# A nanobody against the FtsZ C-terminal domain: interface review

The binder covers an exposed β-strand edge, the helix beside it and a polar patch near the target's N-terminus. The target is an Arcobacteraceae protein containing the C-terminal domain of the cell division protein FtsZ. All structures and outcomes here are model predictions, and experiments might show different effects on binding.

Target sequence: MSLDTAKNDLQDLQTILSKIGRVAGYVKVFNVEDNITSDIQKEFSNEVKSAKGIYLEFEILPTSSIVAVNDVMCFINNNIDENCEVIFTTQTNEDLPQNSIKCKILFTGLV

Starting nanobody (VHH): QLQLVESGGGLVQAGGSLRLSCTASGRAQSMGWFRQGPGKEREFVASISWSGGTTYYADSVKGRFTISRDNAKNTLYLQMNSLKSEDTAVYYCAKLMTFYGLVPPGDPRFVTVWGKGTRVTVSS

A model of the two together, with the target as the first chain:
Amino acid sequence: MSLDTAKNDLQDLQTILSKIGRVAGYVKVFNVEDNITSDIQKEFSNEVKSAKGIYLEFEILPTSSIVAVNDVMCFINNNIDENCEVIFTTQTNEDLPQNSIKCKILFTGLV
Amino acid sequence: QLQLVESGGGLVQAGGSLRLSCTASGRAQSMGWFRQGPGKEREFVASISWSGGTTYYADSVKGRFTISRDNAKNTLYLQMNSLKSEDTAVYYCAKLMTFYGLVPPGDPRFVTVWGKGTRVTVSS
Repeated sequence: MSLDTAKNDLQDLQTILSKIGRVAGYVKVFNVEDNITSDIQKEFSNEVKSAKGIYLEFEILPTSSIVAVNDVMCFINNNIDENCEVIFTTQTNEDLPQNSIKCKILFTGLV
Repeated sequence: QLQLVESGGGLVQAGGSLRLSCTASGRAQSMGWFRQGPGKEREFVASISWSGGTTYYADSVKGRFTISRDNAKNTLYLQMNSLKSEDTAVYYCAKLMTFYGLVPPGDPRFVTVWGKGTRVTVSS
């Protein structure tokens, strides 16, 4: 990521982090066969609907399919308030165990 | 409910230029343009982040179209230069999630709010 890209990303990220309210989230490693969407629904169903900001980061192996990532993105898009600001970030991580995906999610501006 | 209203469409000769505008009824995060030509599926044209620092373009428009925004006016722009007949389409303003990294922004499933569209016809 270039310095110019990093500066611009920080400005967009600051919009999410500056939302007034509670925060919630987790960092969790899944197997690619896990239903990540179901786990987020179980843990954060109220937060998804009420958050003013969502930061979502996936770390995947370089050879991994992005199908699971796309499924989570569709779920978030279909369940958020229209005014919720969302950032999705994907990165490769060569050190992950085989068949794993690391998910970092932060909800901001919670009541 | 967030509303997106496009304007600036019309008839233009090939090689000409046209500027589309989209006014949002409130704050929107990343925004973009999609288009749907006759008998075709809706396809991605361009997107821009809230800050304006991250832009993406479809290969078919890169170098000819420029996306920009004026956040004080809640307005998104698409400057279209060197227009071709294949650019004939209904152009839709869209609110998007912001993407970084490997996932491209062009999938319509990730559009949160669609505009009503404005028609652009490029005559030869």

Numbering is sequential along each chain and follows no antibody scheme. The binder's CDR3 loop pairs with the target's strand, T98 and Y100 forming backbone hydrogen bonds with target V86, F88 and T90. Binder M97, F99, V103 and F110 rest against the target helix around M73, while binder S49 and S51 hydrogen-bond to target D12. Each mutant is built on and compared with the incumbent, the best design so far.

## CDR3 between strand and helix

The mutant with Y100S and V103Y scores below the starting design. Serine keeps the backbone pairing but gives up the tyrosine's packing against target D9 and I87 and its hydrogen bond to D12. The new Y103 meets target I66 and N70, leaving the valine's contacts with M73 and T90 behind. Either swap could be responsible.

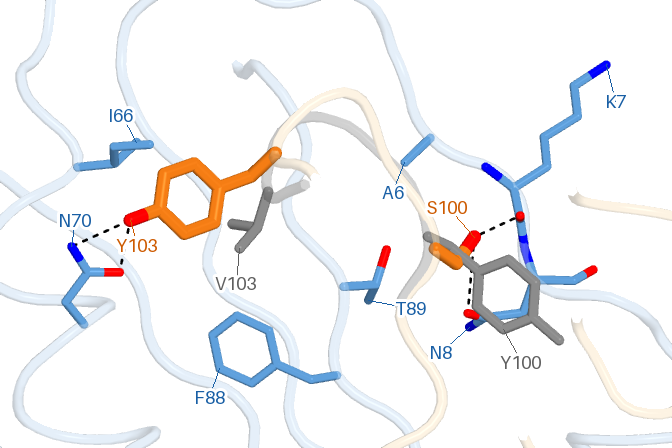
Y100S and V103Y near target I66, N70, F88 and T89, with old side chains in gray, new ones in orange and target residues in blue. Throughout, dashed lines are the polar contacts of just the one model drawn; the discussion ignores those that don't recur across predictions.

With F99Y and V103Y, computed binding goes down. Y99 stays against target F88 and gains a hydrogen bond to T90, while Y103 again moves to target I66. Neither now packs against target M73, and binder S51 loses its bonds to target D12. Weaker hydrophobic cover of the methionine may contribute.

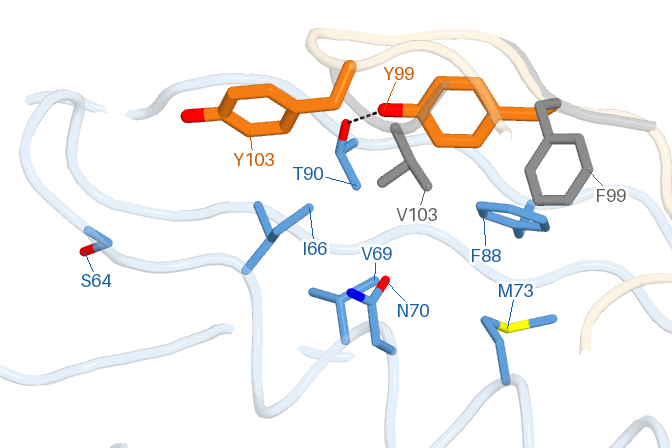
F99Y and V103Y among target I66, N70, M73, F88 and T90.

Combining M97S with F110Y is computed to be unfavorable. In the incumbent, M97 bridges target N77 and V86, and F110 lies across target N70, M73 and C74. Both swaps add polarity, but the mutant cannot be placed reliably on the target, so its contacts offer no explanation.

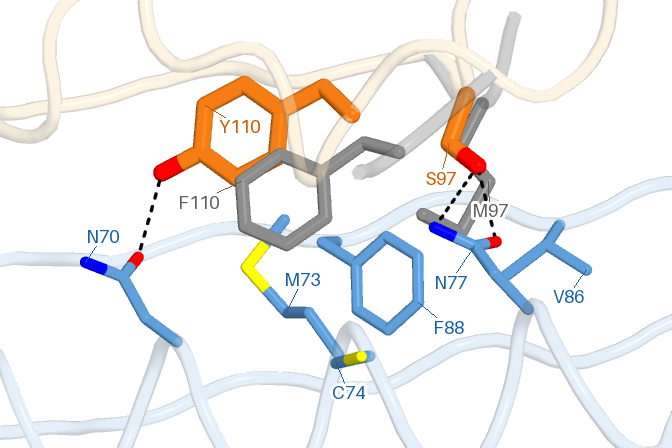
M97S and F110Y with target N70, M73, C74, N77 and V86.

The K95N and T98V mutant scores far below the incumbent, and its binding mode is uncertain. Asparagine is probably too short to reproduce the lysine's hydrogen bond to the backbone of target E82. Valine keeps threonine's shape but removes a hydroxyl where the binder pairs with target V86 and F88 and leans on I87. The two effects cannot be separated.

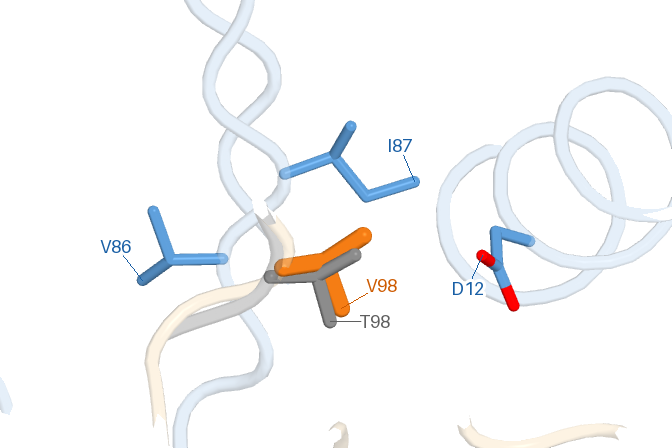
The T98V swap beside target D12, V86 and I87.

F110L leaves computed binding about the same, and the starting design stays in place. Leucine retains the packing against target M73 while losing the ring's reach to N70 and C74. An aromatic ring therefore seems optional here.

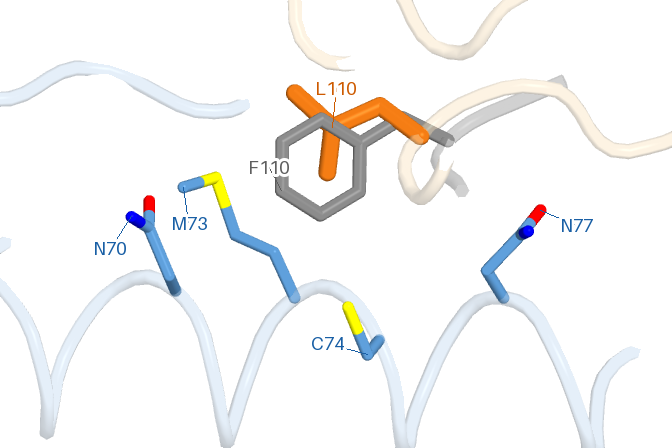
F110L facing target N70, M73, C74 and N77.

A mutant carrying F99L and L102S is less likely to bind, by the model. F99L shrinks the side chain that covers target M73 and F88, and L102S puts a small polar group where leucine packs against target I60 and T90. Lost hydrophobic contact is plausible, though there is no dependable structure to confirm it.

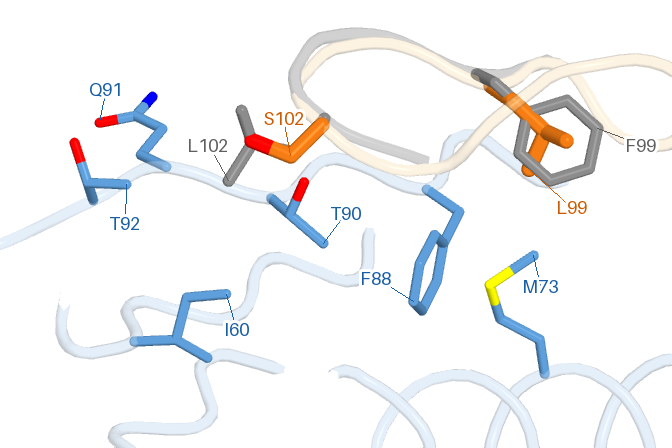
F99L and L102S near target I60, M73, F88 and T90.

L102G alone also scores below the incumbent. Glycine removes the side chain that meets target I60 and T90, and it loosens a backbone that hydrogen-bonds to T90. The model cannot settle on a complex, but the result suggests that leucine helps anchor this end of the loop.

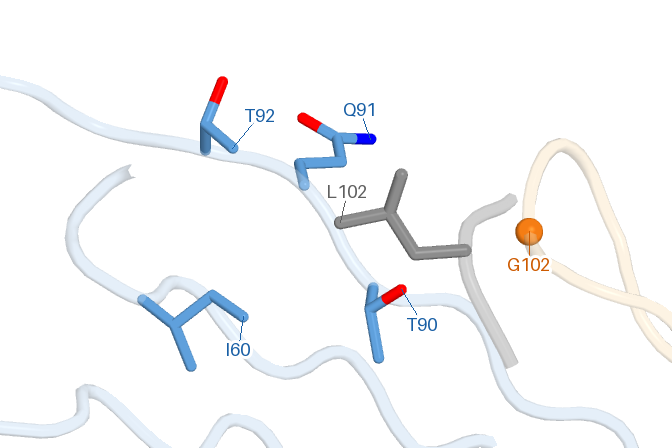
L102G opposite target I60, T90, Q91 and T92.

## The helix face and the borders of the site

Computed binding goes up with F99V and T112N, and this mutant becomes the incumbent. Valine keeps target M73 but lets go of F88. N112 loses the threonine's hydrogen bond to target N77 and only brushes that residue and the I80–E82 loop. Elsewhere, binder K95 gains a bond to the backbone of target C84, while binder S51 loses one to target D12. The local contacts do not explain the gain, and neither swap can be credited alone.

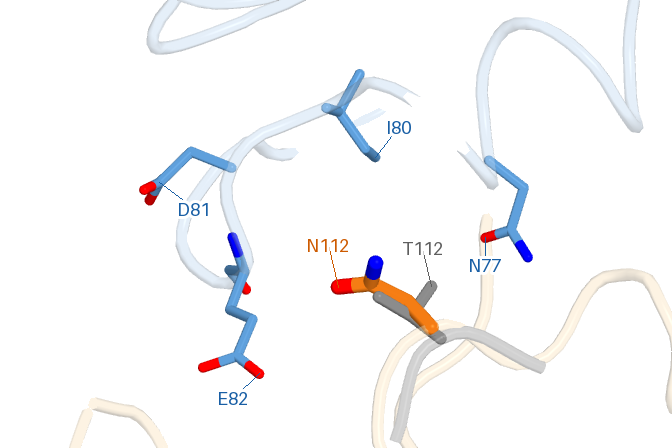
The T112N swap near target N77, I80, D81 and E82.

F110Y on its own scores level with the new incumbent and is not kept. Tyrosine stays on target M73, exchanging packing against N70 and C74 for a hydrogen bond to N70. That neighboring amide apparently accommodates the hydroxyl, which casts suspicion on M97S in the earlier pair.

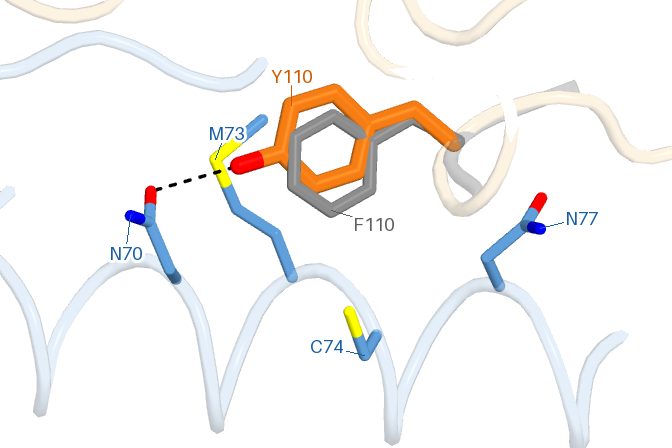
F110Y alongside target N70, M73, C74 and N77.

Y100S alone makes no appreciable difference to computed binding, so the incumbent stands. The tyrosine's contacts with target D9, D12 and I87 disappear, serine bonds to target T89, and the backbone pairing with F88 and T90 survives. This position seems to work mainly through its backbone.

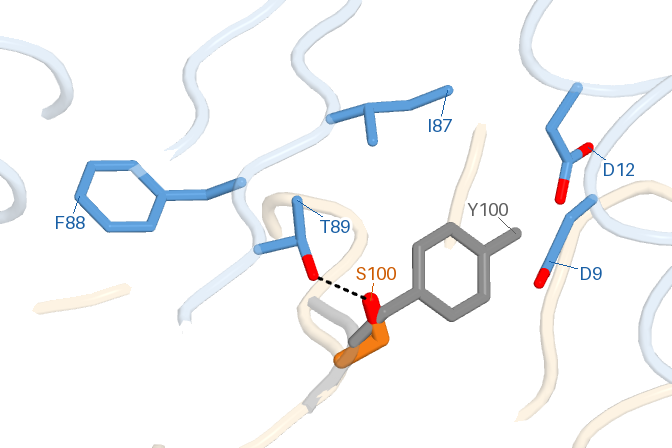
Y100S with target D9, D12, I87, F88 and T89.

S30T is computed to be neutral and is left out. Neither serine nor threonine makes a lasting contact with the target, so the extra methyl group probably has nothing to engage.

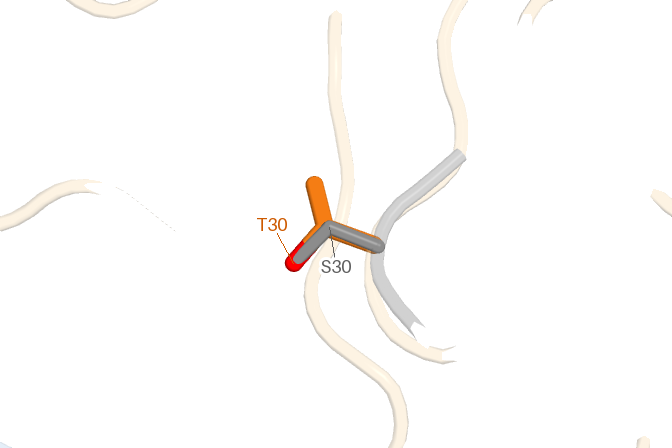
The binder's S30T swap, with no target residue close enough to draw.

With F110V, computed binding goes down. Valine keeps only M73 of the ring's target partners, losing N70 and C74. Leucine does the same on the starting design without penalty, so the contacts alone do not explain the drop. The shorter, β-branched valine may fill the space less well.

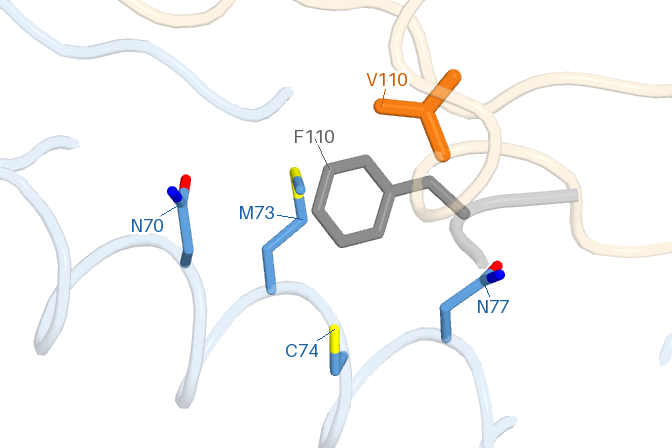
F110V set against target N70, M73, C74 and N77.

L102P is computed to be unfavorable. In this incumbent, leucine packs against target I60, T90 and Q91 and shares a backbone hydrogen bond with T90, whereas proline merely grazes T90. Proline lacks both leucine's reach and a backbone NH. Taken with the glycine result, this suggests that the side-chain packing matters, with disrupted pairing a possible extra cost.

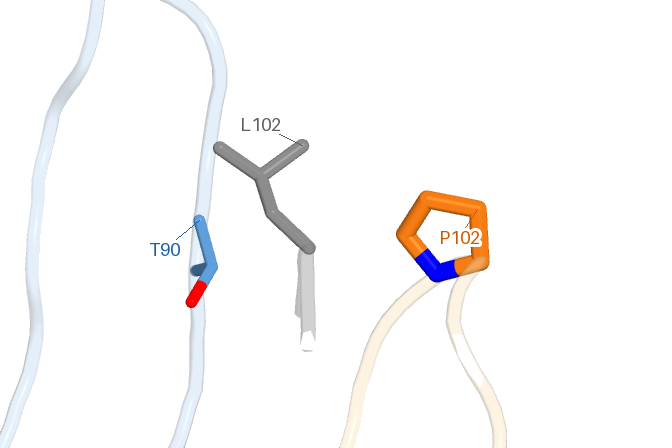
L102P near target T90, with the old binder laid onto the new pose.

Together, Y100S and R109D score below the incumbent. S100 again keeps the strand pairing and bonds to target T89. D109 loses the arginine's packing against target C74 and its backbone hydrogen bond to N77. Since Y100S alone is neutral on this incumbent, the cost likely comes from R109D or from the combination.

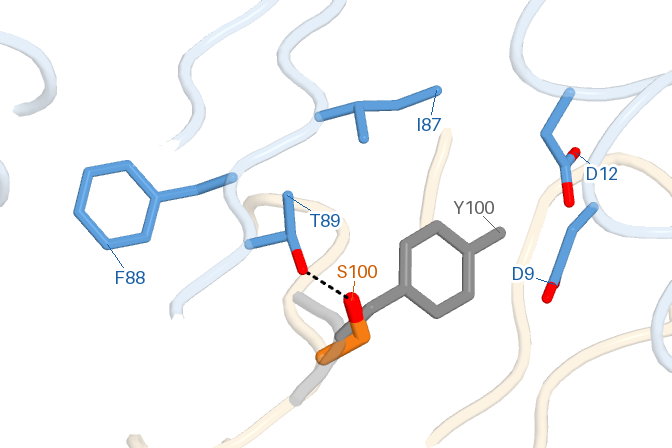
The Y100S swap of this pair, near target D9, D12, I87 and T89.

The V99Y and F110Y mutant is less likely to bind, by the model. Y99 keeps target M73, adds F88 and T90, and hydrogen-bonds to T90, while Y110 bonds to target N70 as before. However, binder V103 comes off target M73, and binder L102 no longer bonds backbone to backbone with target T90. F110Y alone is neutral, so the bulk of Y99 may be displacing its neighbors in this setting.

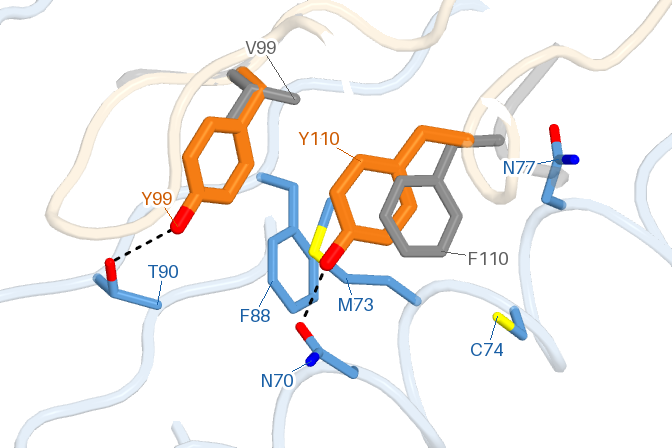
V99Y and F110Y among target N70, M73, F88 and T90.

## The N-terminal patch

S49N scores above the incumbent and is carried forward. Serine by now makes only glancing contact with target D12, while asparagine hydrogen-bonds to both D9 and D12. Its longer side chain plausibly brings a donor within reach of these carboxylates. Other contacts shift too: binder Q29 gains target T15 but loses its bond to V86, binder M97 gains target I76, and binder R27 loses its salt bridge to target E85.

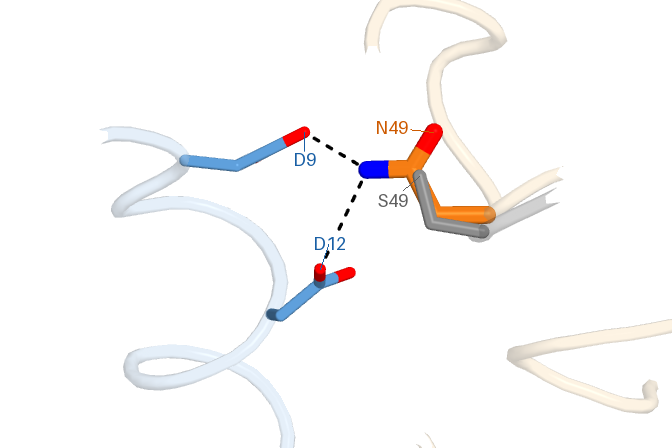
S49N facing target D9 and D12.

Adding Q29L and Y100S raises computed binding, and both swaps join the incumbent. Leucine gives up the glutamine's hydrogen bond to target T15, keeps the packing against D12, T15 and E85, and extends to I87. Serine leaves target D12 and I87 and bonds to T89. L29 may take over the hydrophobic surface that tyrosine vacates. The earlier neutrality of Y100S points toward Q29L, but that swap is untested alone.

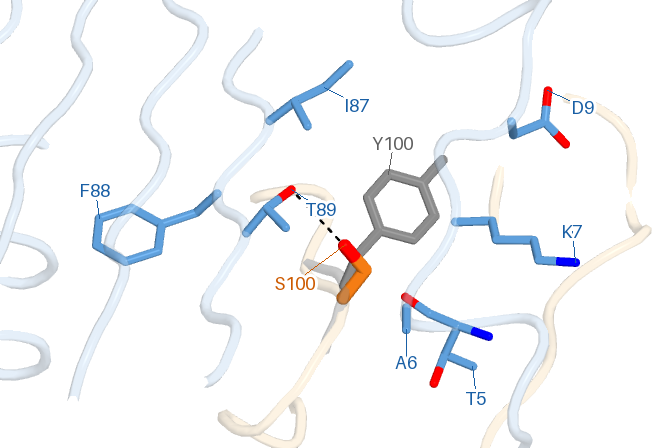
The Y100S swap amid target K7, D9, I87, F88 and T89.

## Around target M73 and N77

V99Y with R109D scores about the same as the incumbent, and neither is adopted. Tyrosine packs against target M73 and F88, which valine now only skims. Aspartate loses target C74 but this time keeps the backbone bond to N77, and binder V103 stays on target M73. Those surviving contacts may explain why swaps found in unfavorable mutants earlier are tolerated here.

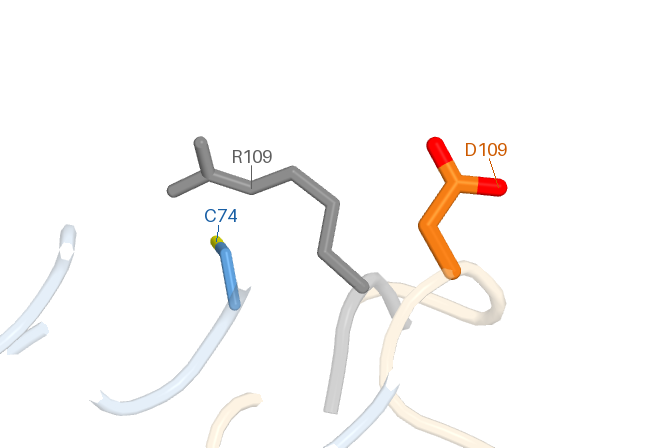
The R109D swap next to target C74.

M97S alone lowers computed binding. Methionine spans target M73, I76, N77 and V86, linking helix and strand. Serine keeps V86 and hydrogen-bonds to N77 but loses M73 and I76, and binder V111 loses its backbone bond to target N77. The new polar contact appears a poor substitute for a long nonpolar side chain.

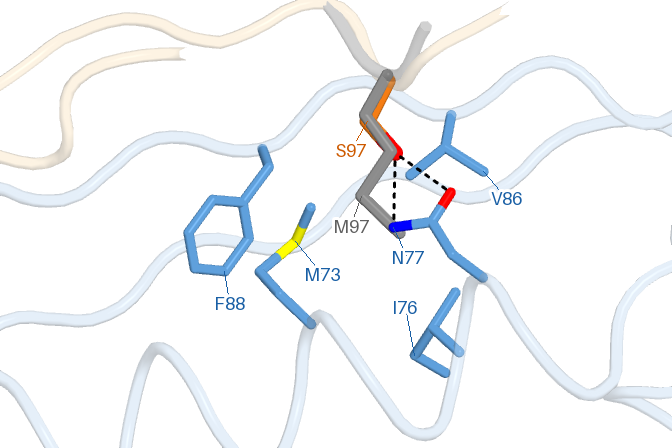
M97S surrounded by target M73, I76, N77, V86 and F88.

## The interface as a whole

The best design carries Q29L, S49N, F99V, Y100S and T112N. It scores far above the starting nanobody, and its interface is predicted with confidence.

Final sequence: QLQLVESGGGLVQAGGSLRLSCTASGRALSMGWFRQGPGKEREFVASINWSGGTTYYADSVKGRFTISRDNAKNTLYLQMNSLKSEDTAVYYCAKLMTVSGLVPPGDPRFVNVWGKGTRVTVSS

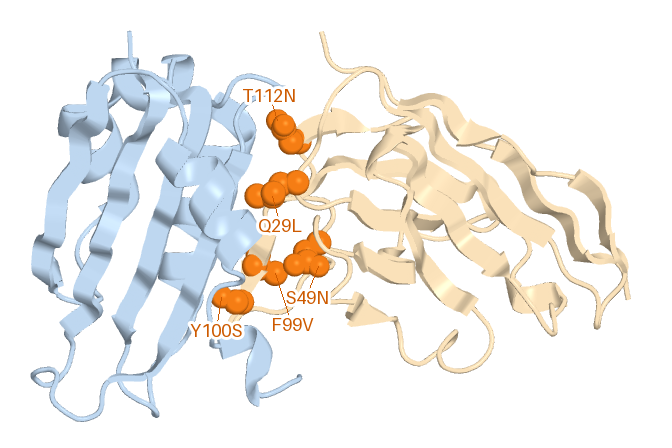
The final complex, with the target in pale blue, the binder in pale orange and side chains that differ from the start as orange spheres.

The predictions favor a binder that pairs its backbone at positions 98, 100 and 102 with target V86, F88 and T90, and supports that pairing with hydrophobic side chains. Binder M97 fills the space between helix and strand, L102 reaches target I60, and V103 covers target M73. Position 110 accepts phenylalanine, tyrosine or leucine. Positions 99 and 100 need no ring, as valine and serine serve in the best design.

At the borders, the model favors asparagine at binder position 49, facing the target's aspartates. Leucine at 29 and asparagine at 112 each arrive in a favorable pair, so their separate value is unknown. Binder K95 and T98 are best kept, because changing them together carries a large predicted cost.

The swaps to avoid, by these predictions, are serine at 97, glycine or proline at 102, and valine at 110. Serine at 102 and tyrosine at 103 are suspect, though seen only in pairs. Tyrosine at 99 and aspartate at 109 appear to depend on context, and no mutant carrying either improves computed binding.